Reshaping a nanobody against an MPN domain-containing protein

The surface this nanobody covers is a patchwork of helices, strands and loops, with hydrophobic side chains lying among charged and polar ones. It belongs to the target, an MPN domain-containing protein from Pediococcus. All structures and outcomes here are computed predictions, plausible but untested by experiment.

Target sequence: MKNKTPVKQIKTARRPFDEMAQYTNEELLQIFLSEELSSANQKKMIENFWRLVPDISLFALLYNSEKRQIFSDYPHLNRQFLACLELGRRVELAPHKIVGEIFGSRQIGEHLIHIQKSYRQERLTLLCLNTKNKIIFQKMIFKGGLNSATVHPREIFFEALRVSANKIMVTHNHPSGDVSPSQQDIQFTKRLKECGILMGIELLDHIITGTEAYYSFAEQHLI

Starting binder: QVQLQESGGGLVQAGGSLRLSCAASRSLSSSFIRNWYRQPPGMQRELVATIFSNDTTVYADSVKGRFTISRDRARNTVYLQMNSLKPEDTGVYYCNANRIRRRGLPDPSYWGQGTQVTVSS

This is the structural model for those sequences.
């Protein structure tokens, strides 16, 4: 017996959603259990899940011993479930590739806050763009505070030339949350802009992120 | 709501000096960046100088070495010392305070009414 979970008809959606994102938590549990259990056993296991986890947000509060009891009648299935959850957590927390088009400093700046908020050290990241402002390459150039002894424009333009970038953007985080640029940040940005003019690879912006805020050199008319 | 008031503008001969002041009606938090802009006759408003909460300063190339931005936190006042003035420095000078960009929050920006600076040859 094959158990394809039917796709619900979505009459109000104008774009396709991720297939899994359309399902309720209950339906996701049913999908996971459908290959191995009868309908009655699925119901029993789902009921036990909600007994231990009355609200999905409370899962993180379970002790490991409680997690091992979610599907205790099926210890192999329980272990597979926990492994899938841990993989999902690692996928969500993995450093995200910054992709897509840059439409403006606010759009990319707000996105970068989200991506960079977990960094414990300053990280300088290069984004290389094509003529359409699509990100075609990214690389972390340096961890640690910016200064001329640790980051030189040649390191930026080496990577930009290697990928035939039309334009570049740079970004770094301040773990303190204060997005005010240092004097070194300002000097580096000016130097990088000047080199970009000479190389024909424009620096579009330098974005500094904190935990809830960003600073854009372009928005503040410093480049 | 914050009000910014410029003062210290006027007519000065080329090579002269002026000091502009921008008083804020109350203290502004460290999340605000303080700026001076100017609008030359018939032209767009342009950034002249910035002072950040960490006291880092930035200047437009056209004024670097001649202008100095500073502040007095106790008086809620930001200054622009303008030396070696040139006729091309003529314009209306505005002070500005804008909050750094924060996710999901408004970005208030406060402007003074402006003070005229005229540099004669």
């Amino acid at each position: 017996m094959k158990n394809k979970t039917p796709v619900k008809q979505i009459k109000t959606a104008r774009r396709p959603f991720d297939e899994m994102a359309q399902y309720t938590n209950e339906e996701l549990l049913q999908i996971f259990l459908s290959e191995e259990l009868s309908s009655a056993n699925q119901k029993k296991m789902i009921e036990n899940f909600w007994r231990l986890v009355p609200d999905i947000s409370l899962f993180a509060l379970l002790y490991n011993s409680e997690k091992r009891q979610i599907f205790s009648d099926y210890p192999h299935l329980n272990r597979q479930f926990l492994a899938c959850l841990e993989l999902g957590r690692r996928v969500e927390l993995a450093p995200h590739k910054i992709v897509g088009e840059i439409f403006g400093s606010r759009q990319i700046g707000e996105h970068l806050i989200h991506i960079q908020k977990s960094y414990r050290q300053e990280r300088l990241t290069l984004l290389c763009l094509n003529t359409k402002n699509k990100i075609i390459f990214q690389k972390m150039i340096f961890k640690g505070g910016l200064n001329s002894a640790t980051v030189h424009p040649r390191e930026i333009f080496f990577e930009a030339l290697r990928v035939s970038a039309n334009k570049i953007m740079v970004t770094h985080n301040h773990p303190s949350g204060d997005v005010s640029p240092s004097q070194q940040d300002i000097q580096f940005t000016k130097r990088l802009k000047e080199c970009g003019i000479l190389m024909g690879i424009e620096l579009l912006d330098h974005i500094i992120t904190g935990t809830e805020a960003y600073y854009s050199f372009a928005e503040q008319h410093l480049i | 709501q914050v009000q910014l008031q410029e003062s210290g503008g006027g007519l000065v001969q080329a090579g002269g000096s002026l000091r502009l002041s921008c008083a804020a009606s109350r203290s502004l938090s460290s999340s605000f960046i303080r700026n001076w802009y100017r609008q030359p006759p018939g032209m767009q408003r342009e950034l002249v100088a910035t002072i950040f909460s960490n006291d880092t300063t930035v200047y437009a190339d056209s004024v670097k070495g001649r202008f100095t931005i500073s502040r007095d936190r106790a008086r809620n006042t930001v200054y622009l010392q303008m030396n070696s003035l040139k006729p091309e420095d003529t314009g209306v000078y505005y002070c500005n305070a804008n909050r750094i960009r924060r996710r999901g929050l408004p970005d208030p920006s406060y402007w003074g009414q402006g003070t005229q600076v005229t540099v004669s040859s």

Numbering runs sequentially along each chain, not by an antibody scheme. Each step makes replacements in the current lead, initially the starting binder, and is compared with it.

Step 1. In the binder, I33 in CDR1 rests against target Y215, and D107 in CDR3 forms a salt bridge with target R106. Are I to L at position 33 and D to S at position 107 a gain or a loss for binding? Result: Seemingly neither; the prediction is a wash, and the current lead stays. L33 touches target Y215 and Q220, while S107 has no lasting partner. Binder R101 gains contacts with target R106 and Y214, perhaps offsetting the lost bridge.

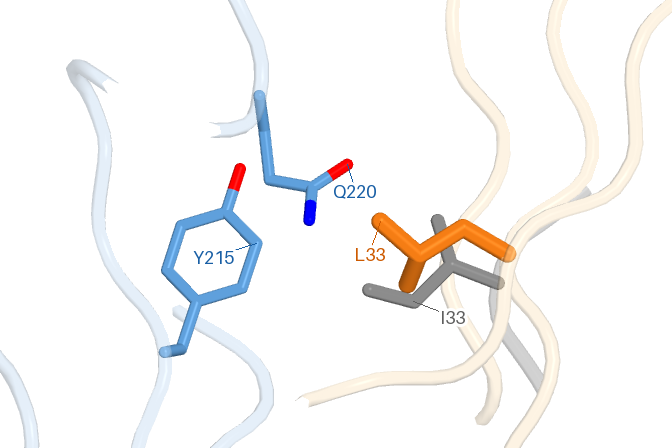
I to L at position 33 beside target Y215 and Q220, with the old side chain gray, the new one orange and target residues blue. Throughout, dashed lines are the polar contacts of just the one model drawn; the text goes by what most predictions agree on, which may be fewer bonds.

Step 2. Binder S53 in CDR2 hydrogen-bonds to target S180, and R103 in CDR3 lies against target E110 and I113, near the like charge of K117. Do S to R at position 53 and R to Y at position 103 make the association less stable? Result: Yes, it is predicted to be less stable, so neither is kept. R53 trades its hydrogen bond for a salt bridge with target D178, and Y103 loses I113. The new charge pair may not repay those losses.

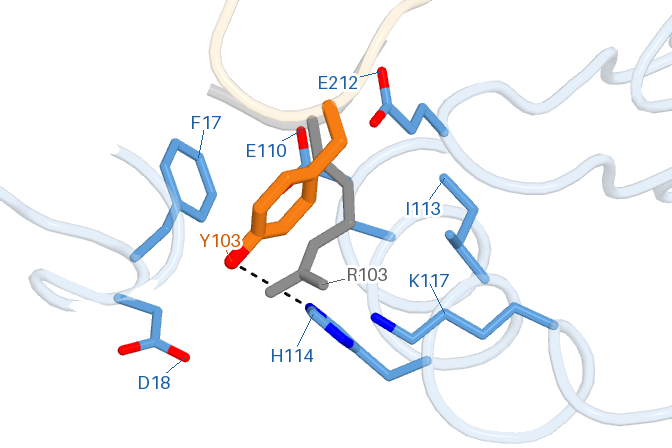
R to Y at position 103, near target E110, I113, K117 and E212.

Step 3. In CDR3, binder R101 bonds backbone to backbone with target Y214 and forms a salt bridge with E219, while R103 bonds to the backbone of target E212. Do R to L at position 101 and R to H at position 103 compromise recognition? Result: Yes, predicted recognition suffers, and the pair is dropped. The variant has no reliable placement on the target. Leucine cannot form the salt bridge, which may contribute.

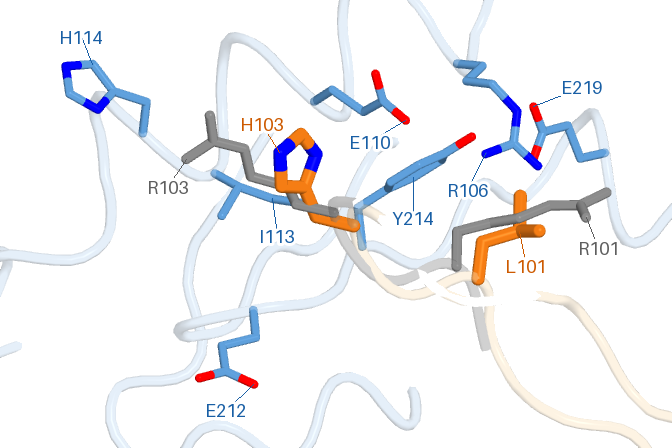
R to L at position 101 and R to H at position 103, with target E110, E212, Y214 and E219.

Step 4. Binder F52 in CDR2 nestles against target S180, P181 and Y215, while R101 pairs with target E219. Do F to V at position 52 and R to Q at position 101 help or hurt binding? Result: The prediction is a large loss, and both are discarded. No dependable binding arrangement emerges. Removing a broad aromatic face and a charge together probably weakens separate footholds.

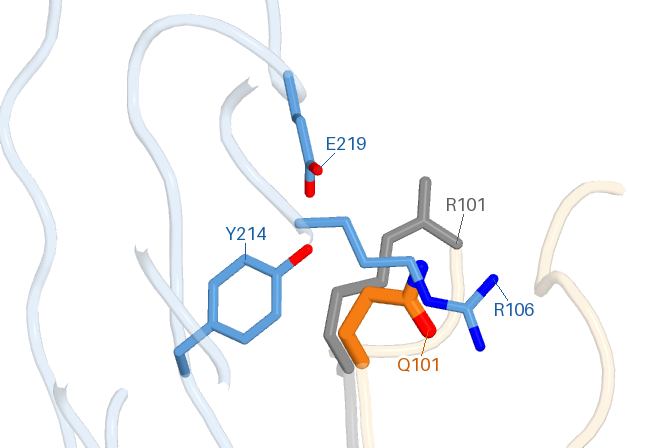
R to Q at position 101, among target R106, Y214 and E219.

Step 5. Binder T57 in CDR2 only grazes target Q183 and I186, and R102 in CDR3 forms a salt bridge with target E212. Do T to I at position 57 and R to I at position 102 destabilize the association? Result: No, modelled stability rises, and this becomes the current lead. Both isoleucines merely brush the target, so their own contacts do not explain the gain. Binder R103 takes over the bridge to E212, letting go of E110 and I113, and F52 reaches target L222.

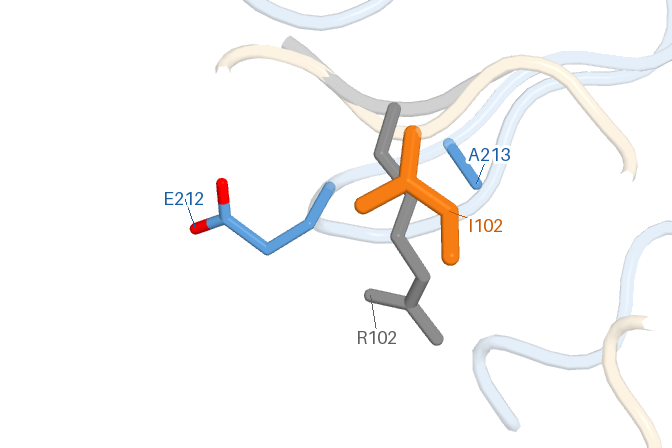
R to I at position 102, beside target E212 and A213.

Step 6. Binder I33 now contacts target Y215 and Q220, while I102 skims target E212 and A213. Do I to L at position 33 and I to T at position 102 impair recognition? Result: Yes, recognition is expected to weaken, so the current lead stands. L33 loses Y215, binder F52 loses target L222, and T102 remains peripheral. Looser packing may be responsible, though leucine at 33 was tolerated in different company in step 1.

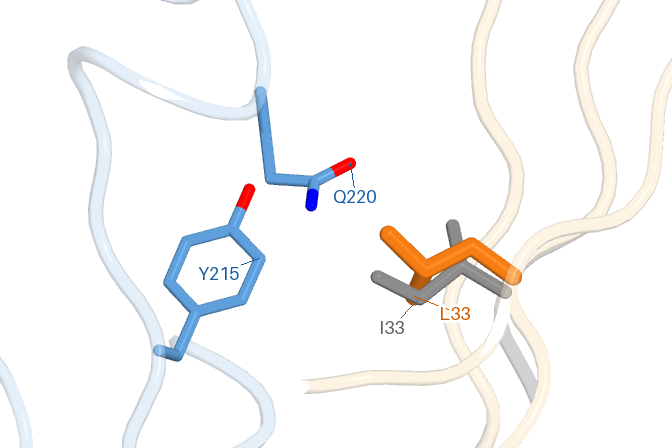
I to L at position 33, next to target Y215 and Q220.

Step 7. Binder V58 in CDR2 sits against target I186 and L222, and R103 pairs with target E212, close to K117. Are V to A at position 58 and R to L at position 103 a gain or a loss? Result: A predicted gain, and both enter the current lead. A58 keeps the same partners. L103 keeps the backbone bond to E212 and fits against target E110, I113 and E212. Leucine plausibly suits the hydrophobic I113 and avoids repulsion from K117, but neither replacement is tested alone.

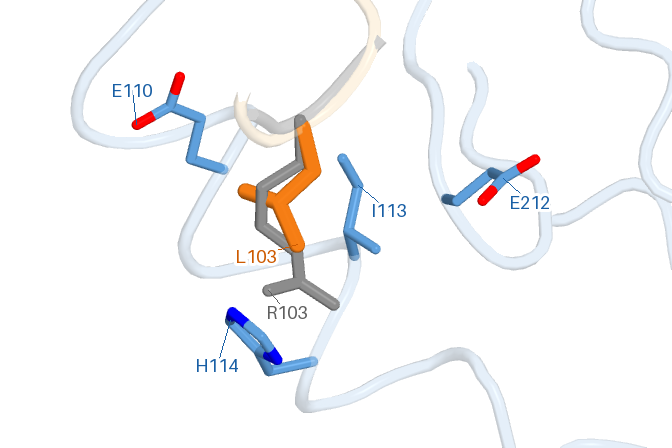
R to L at position 103, among target E110, I113, H114 and E212.

Step 8. Binder F52 contacts target P181, Y215 and L222, and D107 pairs with target R106. Do F to S at position 52 and D to Y at position 107 make the association less stable? Result: Yes, far less stable by prediction, and neither is retained. The binder finds no convincing position. Small, polar serine probably leaves the hydrophobic patch uncovered, while tyrosine gives up a charge pair.

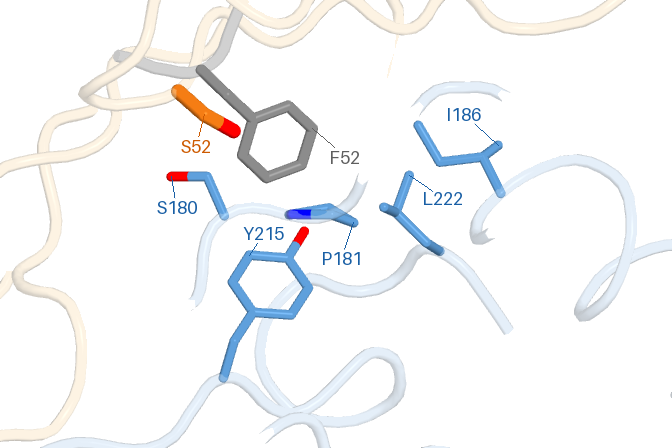
F to S at position 52, with target P181, I186, Y215 and L222.

Step 9. Binder I57 now hydrogen-bonds through its backbone to target Q183, and I100 in CDR3 leans on target V179. Do I to F at position 57 and I to W at position 100 compromise recognition? Result: Yes, severely in the prediction, so both are dropped. How this variant would sit is unresolved. The bulky rings may crowd a site that accommodates isoleucine.

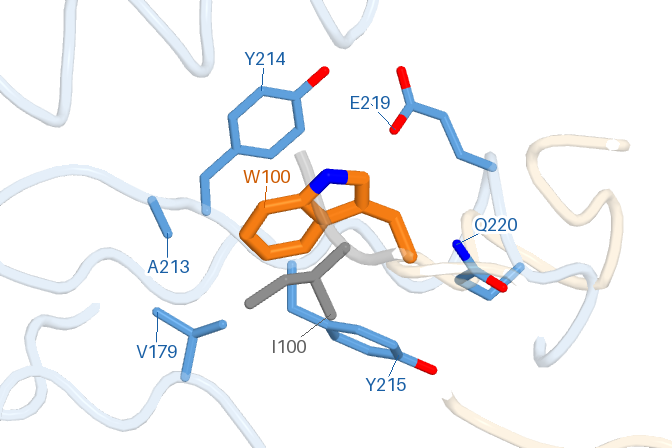
I to W at position 100, overlaid on the earlier design's pose near target V179, A213 and Y215.

Step 10. Binder I33 touches target Y215 and Q220, and L103 touches target E110, I113 and E212. Would I to V at position 33 and L to F at position 103 count as a gain or a loss? Result: A large predicted loss, leaving the current lead unchanged. There is no trustworthy geometry to inspect. Both replacements stay hydrophobic, so shape may be the issue: valine is shorter, and phenylalanine wider and stiffer.

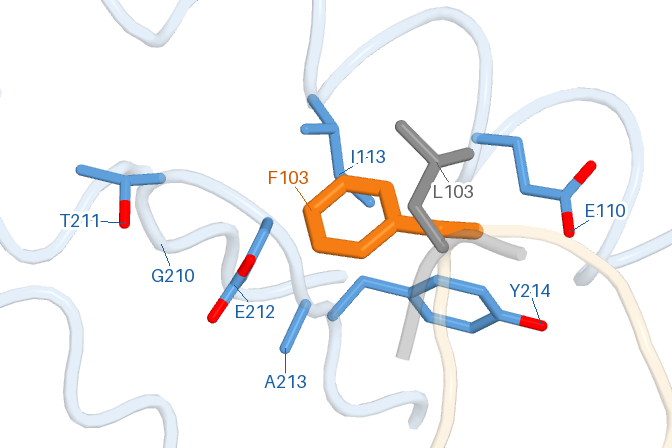
L to F at position 103, overlaid on the earlier design's pose near target E110, I113 and E212.

Step 11. Binder I33 still meets target Y215 and Q220, and D107 still bridges to target R106. Do I to Y at position 33 and D to Y at position 107 loosen the association? Result: Yes, computed stability falls, and the pair is set aside. Y33 adds a hydrogen bond to Q220, Y107 hydrogen-bonds to R106, and binder R101 stops resting on R106. The new bonds may not cover the cost of fitting larger rings and losing the bridge.

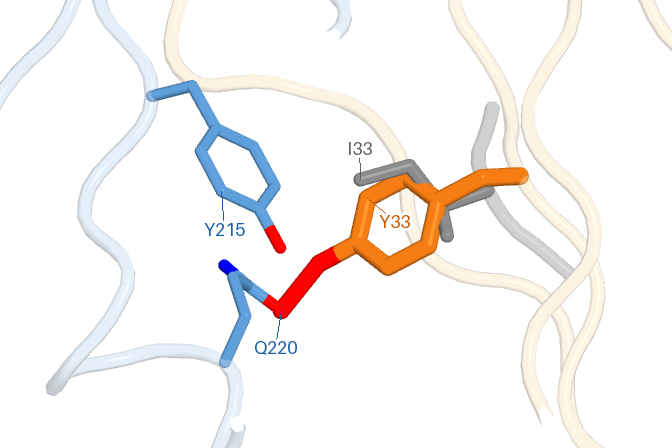
I to Y at position 33, beside target Y215 and Q220.

Step 12. Binder F52 covers target P181, Y215 and L222, and A58 touches target I186 and L222. Do F to H at position 52 and A to R at position 58 harm recognition? Result: Yes, predicted recognition is far poorer, and neither survives. The variant cannot be placed with confidence. A polar ring and a positive charge are probably poor partners for this hydrophobic patch.

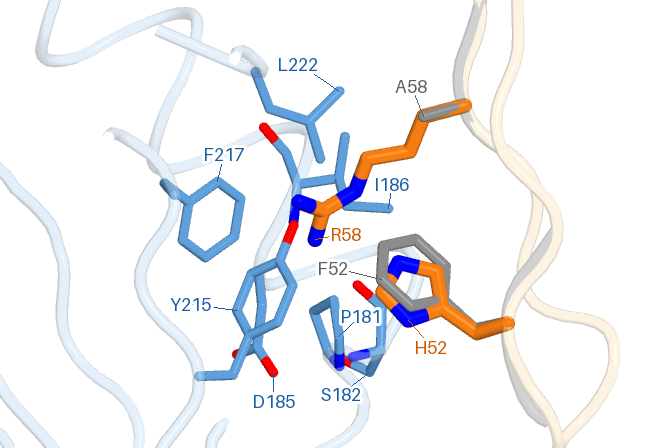
F to H at position 52 and A to R at position 58, overlaid on the earlier design's pose near target P181, I186, Y215 and L222.

Step 13. Binder T56 in CDR2 hydrogen-bonds to the backbone of target P181 and touches S182 and Q183, while A58 meets target I186 and L222. Are T to S at position 56 and A to W at position 58 a gain or a loss? Result: A predicted gain, and both join the current lead. S56 bonds to the target backbone at P181 and Q183, W58 lies on I186 and L222, and binder F52 also reaches I186. Better hydrogen bonding and fuller hydrophobic cover may both contribute.

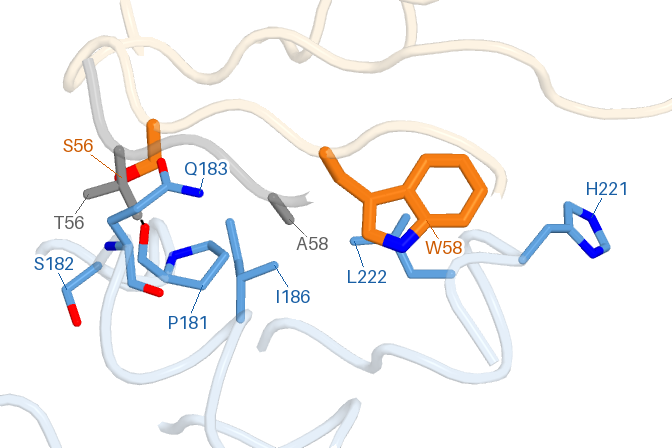
T to S at position 56 and A to W at position 58, with target P181, Q183, I186 and L222.

Step 14. Binder S53 hydrogen-bonds to target S180, and S56 to the target backbone at P181 and Q183. Do S to E at position 53 and S to M at position 56 make the association less stable? Result: Yes, much less stable in the prediction, so both are rejected. E53 finds no steady partner, and M56 rests on target S182, Q183 and I186 without those bonds. Binder F52 also loses target I186 and L222, suggesting that the hydroxyls help seat the loop.

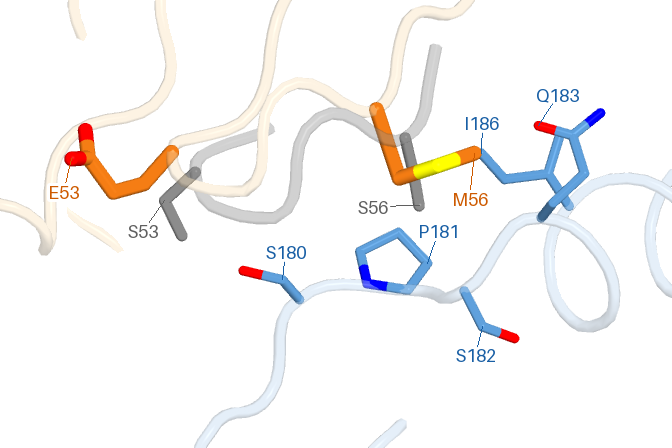
S to M at position 56 and S to E at position 53, along target S180 to Q183 and I186.

The best design overall comes from step 13 and carries S56, I57, W58, I102 and L103. It is predicted to bind far better than the starting binder, with a confidently modelled interface.

Final binder: QVQLQESGGGLVQAGGSLRLSCAASRSLSSSFIRNWYRQPPGMQRELVATIFSNDSIWYADSVKGRFTISRDRARNTVYLQMNSLKPEDTGVYYCNANRIRILGLPDPSYWGQGTQVTVSS

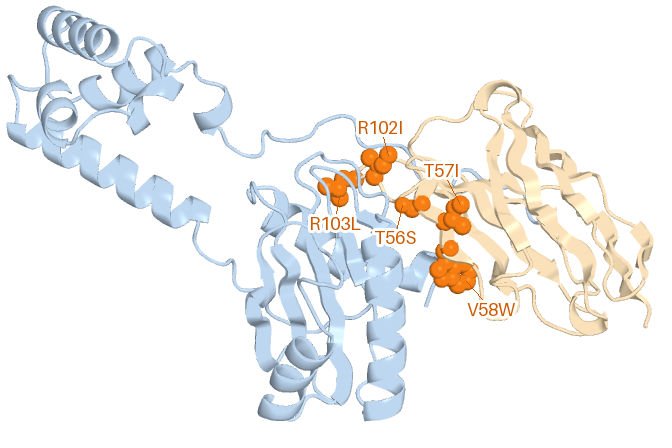
The whole final complex, with the target pale blue, the binder pale orange and side chains that differ from the start as orange spheres.

What does this target want from a binder? In CDR2, the predictions favor phenylalanine at 52 over target P181, I186, Y215 and L222, with an uncharged hydrophobic neighbor at 58, where tryptophan fits. They favor small hydroxyl side chains at 53 and 56 for hydrogen bonds along target S180 to Q183. In CDR3, they favor isoleucine at 100 against target V179, arginine at 101 for E219, and leucine at 103 beside I113, with the backbone bonds to Y214 and E212 intact. Isoleucine at 33 holds against target Y215, whereas the salt bridge from binder D107 appears negotiable.

The predictions discourage smaller or more polar residues at 52, charges at 53 or 58, methionine at 56, loss of the arginine at 101, and rings at 33, 57, 100, 103 or 107. Because every replacement is tested with a partner, each of these preferences remains an inference.